A nanobody meets a Bacillus YopX domain

The target, a YopX domain-containing protein from Bacillus: MRDKNGNTVELGNTIRFDEDHFGVGRERTVVTRFDGELGFEAYPNKSKEVIGLKHWQDEFEIVS

The starting nanobody: EVQLVESGGGLVQTGGSLRLSCTASGSDTRLGNAGWYRQVPGTQYELVAGIFSSGRTKYEDSVKGRFTISRDNAKNTLYLQMNSLKPEDTGMYYCAGVDTVSGNFSWGQGTQVTVSS

Backbone model:
């Protein structure tokens, strides 16, 4: 898993999306999903969900 | 607060087509960045297709060339045209987006798509 700059994404990184696609700001913490893949938390309708990163790799960068 | 209602799901044979619709409602509701997500059995929610406020679109690799996202601003409606459907496209499909008035991210109850072999 790599960010838009080609840097390897790791559990616990802070990533920043180009736009606020999720109503909670542009920055998310990288977590593991139940299946072991990397994802991030979002809150559609105020309920926690974990969304996968693999289809967003061209939209975010690691910032710490 | 925006309310999203999906429709157009169903059972279809491999190679078939479906058109999903999503109507956004609520006082002065306008979606900005929006898209279709799916949850397949045993997986998490994944972006299928997105449409940005700019009009830019994005698709997951497995659906490129088969699915088309579009928006009708006059009807406040988001569409997903799904062609050449495969059994692996089976799942619950959710319309989702950020309401530009409230800033909240929402998605609806979902519409089931089942593709038989």

The site combines a hydrophobic patch (target Phe22, Ala42 and Pro44), the rings of target His21 and Trp56, and an acidic pair, target Asp58 and Glu59. The nanobody meets it with its framework and its three binding loops, CDR1 to CDR3. Numbering runs sequentially along each chain, not by an antibody scheme.

Every structure and outcome here is computed, and none is measured in a lab. All mutations are in the nanobody, and each mutant is compared with the working design, the best so far.

Is tyrosine in place of both Phe52 and Phe105 an upgrade for binding? Prediction: no, a downgrade. Phe52 in CDR2 rests against target His21 and Glu59, and Phe105 in CDR3 covers the hydrophobic patch. The added hydroxyls may be awkward to bury, but the mutant has no reliable placement to show it.

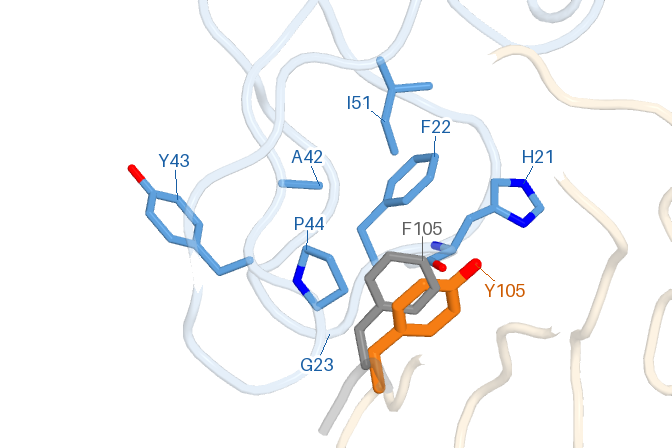
Tyrosine in place of Phe105, overlaid on the earlier pose near target Phe22, Ala42 and Pro44, with the old side chain gray, the new one orange and target residues blue. In every panel, a dashed line is a polar contact in that particular model; the discussion ignores those that don't recur across predictions.

Is a mutant with serine in place of Phe52 and proline in place of Ser106 worth synthesizing for tighter binding? Prediction: no, it probably binds worse. Serine offers little of the ring's surface, and proline cannot reproduce the hydrogen bond from Ser106, in CDR3, to target Asn45. Either could contribute.

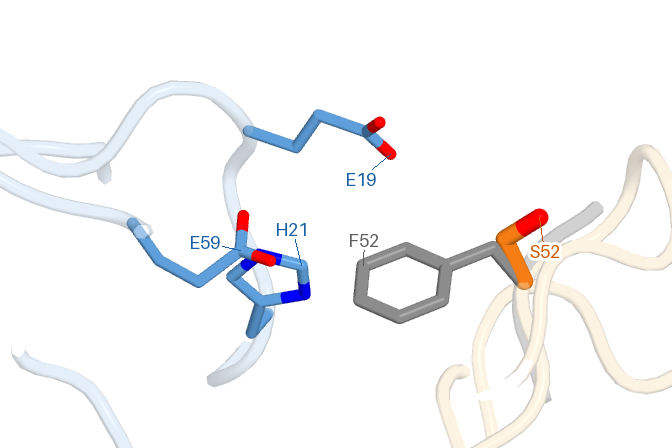
Serine in place of Phe52, overlaid on the earlier pose near target His21 and Glu59.

Briefly, what do glycine in place of Arg56 and arginine in place of Ser106 do to binding? Prediction: they impair it. Arg56 in CDR2 forms a salt bridge with target Glu59, which glycine cannot do. A positive charge at 106 apparently does not compensate.

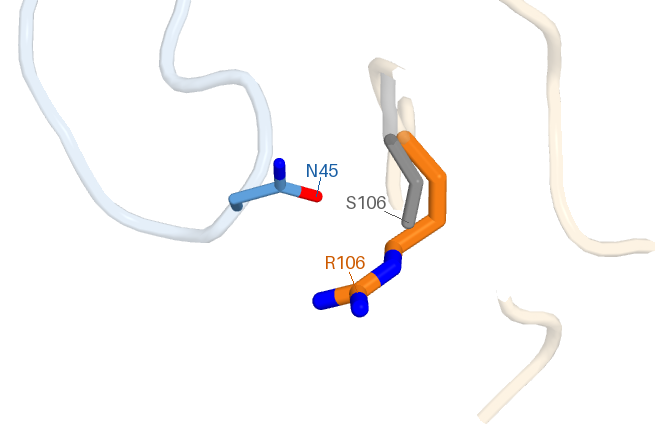
Arginine in place of Ser106, overlaid on the earlier pose near target Asn45.

What is the effect on binding of asparagine in place of Arg56 and histidine in place of Ser106? Prediction: negative. Asparagine is polar but uncharged, so the salt bridge is again forfeited, though histidine may share the blame.

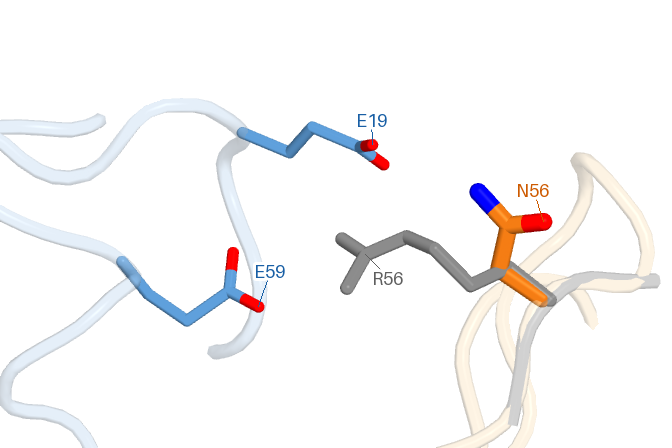
Asparagine in place of Arg56, overlaid on the earlier pose near target Glu19 and Glu59.

Is binding diminished with glutamine in place of Lys58 and alanine in place of Val98? Prediction: yes, diminished. Lys58 in CDR2 pairs with both target Asp58 and Glu59 and hydrogen-bonds to the backbone of target His55. Glutamine gives up that charge, while alanine shortens a CDR3 side chain that leans on target Phe22.

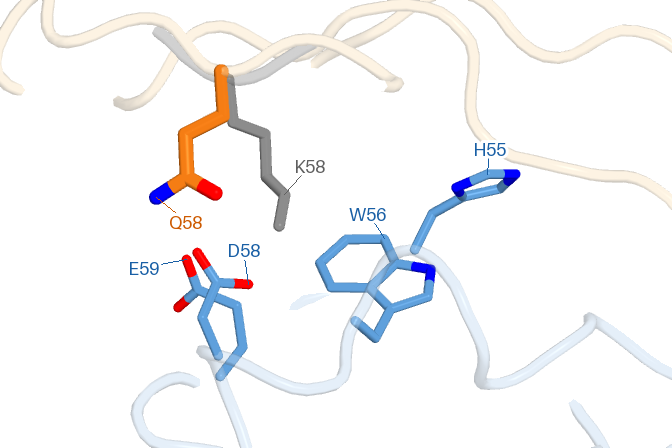
Glutamine in place of Lys58, overlaid on the earlier pose near target His55, Asp58 and Glu59.

Is complex formation favoured by glycine in place of Arg30 and tyrosine in place of Phe52? Prediction: disfavoured. Arg30 in CDR1 has no consistent partner on the target, so suspicion falls on Tyr52, although glycine could also loosen its loop. The starting nanobody remains the working design.

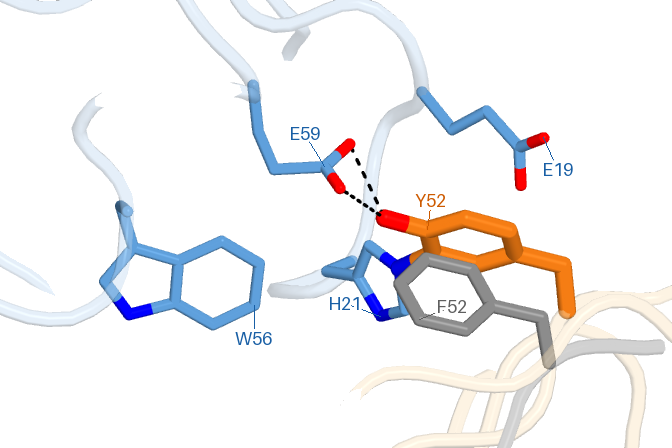
Tyrosine in place of Phe52, near target His21, Trp56 and Glu59.

Are leucine in place of Phe52 and lysine in place of Arg56 an upgrade for binding? Prediction: yes, an upgrade. Leu52 keeps target His21 and trades target Glu59 for target Trp56, a more natural partner for a hydrocarbon. Lys56 bridges to target Asp58 as well as Glu59. Elsewhere, framework Glu60 gains a salt bridge to target Lys54, while framework Glu46 comes close to the like-charged target Glu37. The two mutations share the credit, and both join the working design.

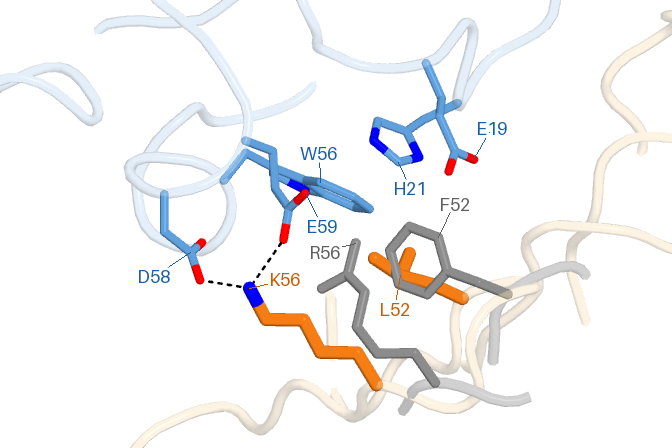
Leucine in place of Phe52 and lysine in place of Arg56, near target His21, Trp56, Asp58 and Glu59.

Is a mutant with threonine in place of Asn33 and tryptophan in place of Phe105 worth synthesizing for tighter binding? Prediction: yes, likely worth it. Thr33 in CDR1 keeps the hydrogen bond to target His21 and adds contact with target Trp56. Trp105 preserves the hold on the hydrophobic patch and the backbone hydrogen bond to target Asn45, and its larger ring also reaches target Ile51. Both plausibly bury more nonpolar surface, and both are carried forward.

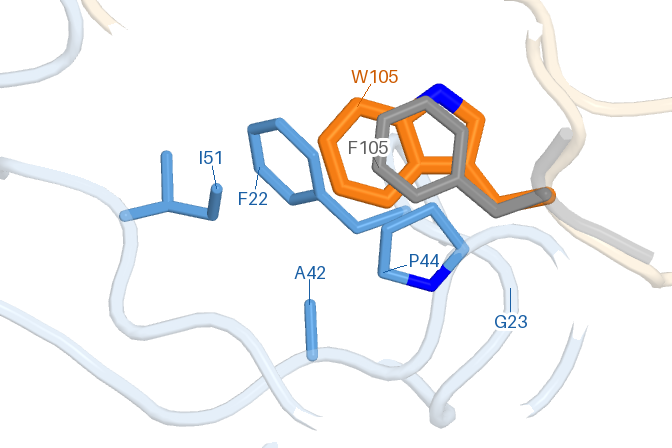
Tryptophan in place of Phe105, near target Phe22, Ala42, Pro44 and Ile51.

Briefly, what do asparagine in place of Thr33 and leucine in place of Trp105 do to binding? Prediction: they impair it severely. Asn33 is compatible with the earlier complexes, so leucine is the likelier culprit. It is hydrophobic, but probably too small to span the patch from target Phe22 to Ile51.

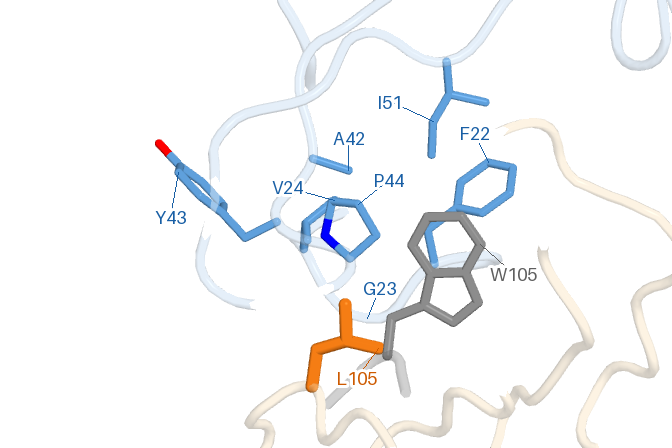
Leucine in place of Trp105, near target Phe22, Ala42, Pro44 and Ile51.

What is the effect on binding of glycine in place of Leu52 and phenylalanine in place of Gly103? Prediction: strongly negative. Glycine leaves no side chain to meet target His21 and Trp56. Gly103 in CDR3 only grazes target Gly23, and the uncertain model cannot say whether a ring fits there.

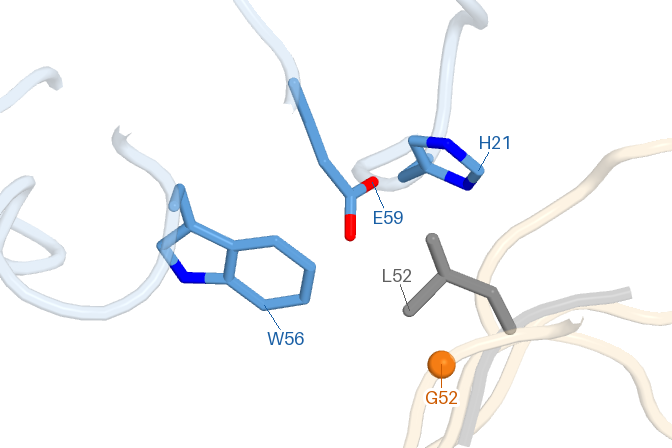
Glycine in place of Leu52, near target His21 and Trp56.

Is binding diminished with tyrosine in place of Leu52 and glutamine in place of Ser106? Prediction: yes, greatly. Ser106 by now only brushes target Asn45, so there is little contact to lose. Tyr52 has fared poorly with different partners, suggesting that a large, hydroxyl-tipped ring fits badly beside target His21 and Trp56.

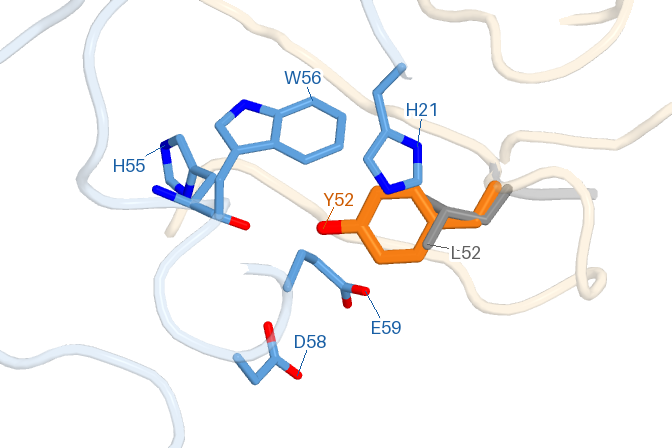
Tyrosine in place of Leu52, overlaid on the earlier pose near target His21 and Trp56.

Is complex formation favoured by histidine in place of both Thr33 and Trp105? Prediction: strongly disfavoured. Histidine may crowd target His21 at position 33, and at 105 it offers the hydrophobic patch a smaller, more polar ring.

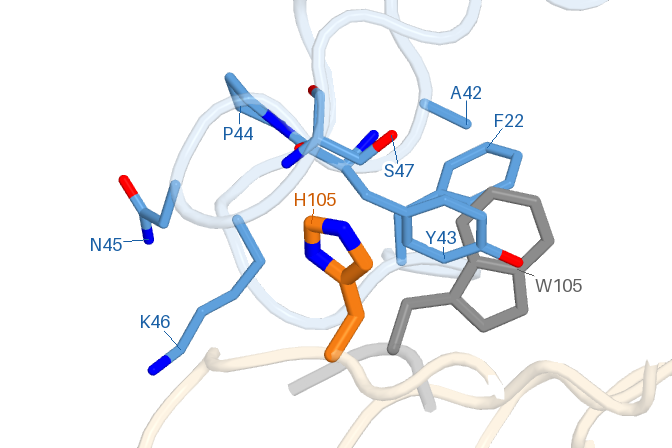
Histidine in place of Trp105, near target Phe22, Ala42 and Pro44.

Are aspartate in place of Lys58 and tyrosine in place of Gly103 an upgrade for binding? Prediction: no, a steep downgrade. Lys58 lies along target Trp56 and pairs with target Asp58 and Glu59. Aspartate would turn that attraction into repulsion, a likely explanation, though Tyr103 may contribute.

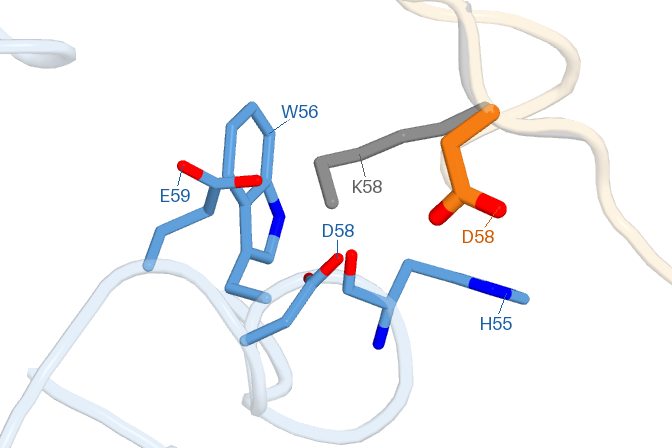
Aspartate in place of Lys58, overlaid on the earlier pose near target Trp56, Asp58 and Glu59.

Is a mutant with methionine in place of Gly103 and leucine in place of Ser106 worth synthesizing for tighter binding? Prediction: yes, likely worth it. The flexible Met103 settles against target Asp20, whereas glycine only skims target Gly23. Leu106, like serine, hardly meets target Asn45, so its contacts explain little. Neither is tested alone, and both enter the working design.

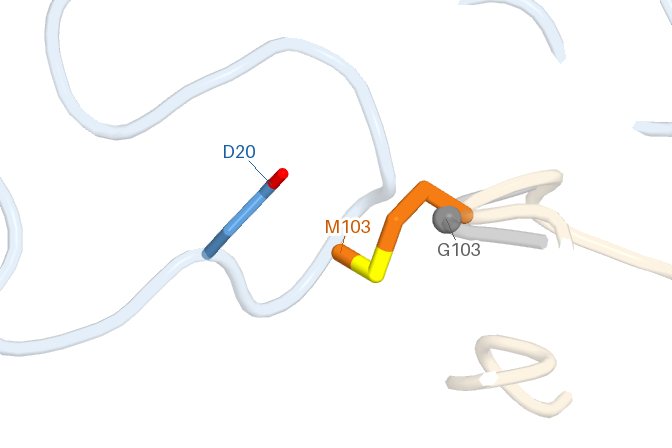
Methionine in place of Gly103, near target Asp20.

Briefly, what do glycine in place of Leu52 and threonine in place of Leu106 do to binding? Prediction: they impair it badly. With position 106 so marginal to the interface, the simpler reading is again a gap beside target His21 and Trp56.

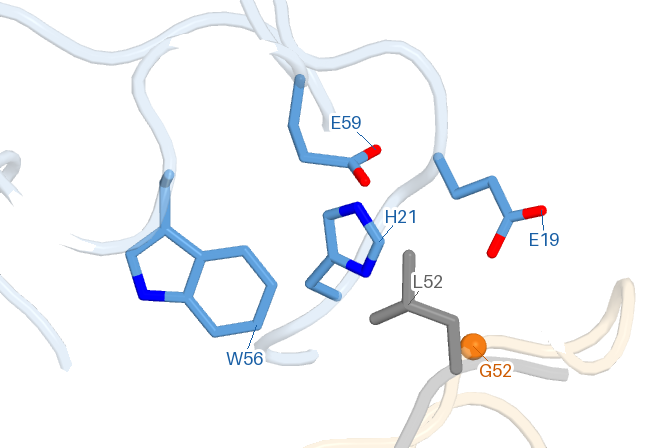
Glycine in place of Leu52, near target His21, Trp56 and Glu59.

What is the effect on binding of threonine in place of Lys56 and arginine in place of Tyr59? Prediction: strongly negative. Threonine cannot form salt bridges with target Asp58 and Glu59. Tyr59 in CDR2 makes only glancing contact with target His55, but replacing it could disturb the nanobody's own structure.

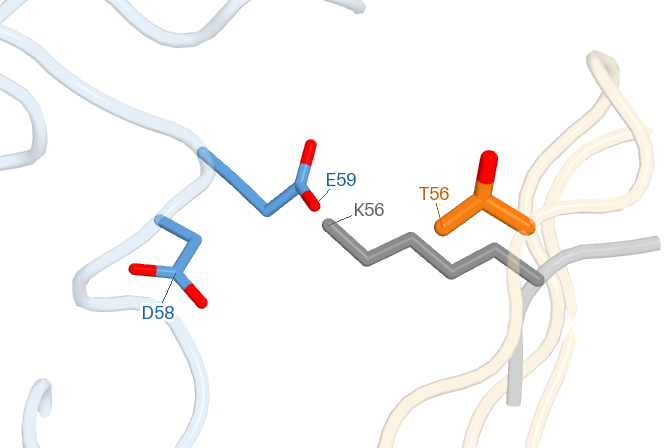
Threonine in place of Lys56, near target Asp58 and Glu59.

The best design overall carries Thr33, Leu52, Lys56, Met103, Trp105 and Leu106. It is predicted to bind far better than the start, with moderate confidence in its interface.

Its sequence: EVQLVESGGGLVQTGGSLRLSCTASGSDTRLGTAGWYRQVPGTQYELVAGILSSGKTKYEDSVKGRFTISRDNAKNTLYLQMNSLKPEDTGMYYCAGVDTVSMNWLWGQGTQVTVSS

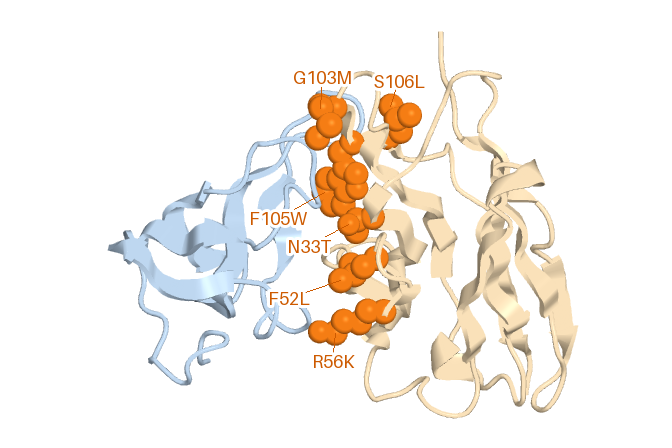
The final complex, with the target pale blue, the nanobody pale orange and the side chains that differ from the start as orange spheres.

So what does this target want? With the caveat that every mutation is tested in a pair, the predictions favor a large aromatic at nanobody position 105, best as tryptophan, over target Phe22, Ala42, Pro44 and Ile51. They favor leucine at 52 and threonine at 33 against target His21 and Trp56, lysines at 56 and 58 facing target Asp58 and Glu59, and, more tentatively, methionine at 103. Unchanged nanobody residues complete the modelled interface: Val98 on target Phe22, Glu46 and Glu60 paired with target Arg33 and Lys54, and Leu47 and Trp107 against target Trp56 and Pro44, respectively.

The predictions argue against tyrosine or a tiny residue at 52, a smaller or more polar side chain at 105, and any loss or reversal of positive charge at 56 and 58.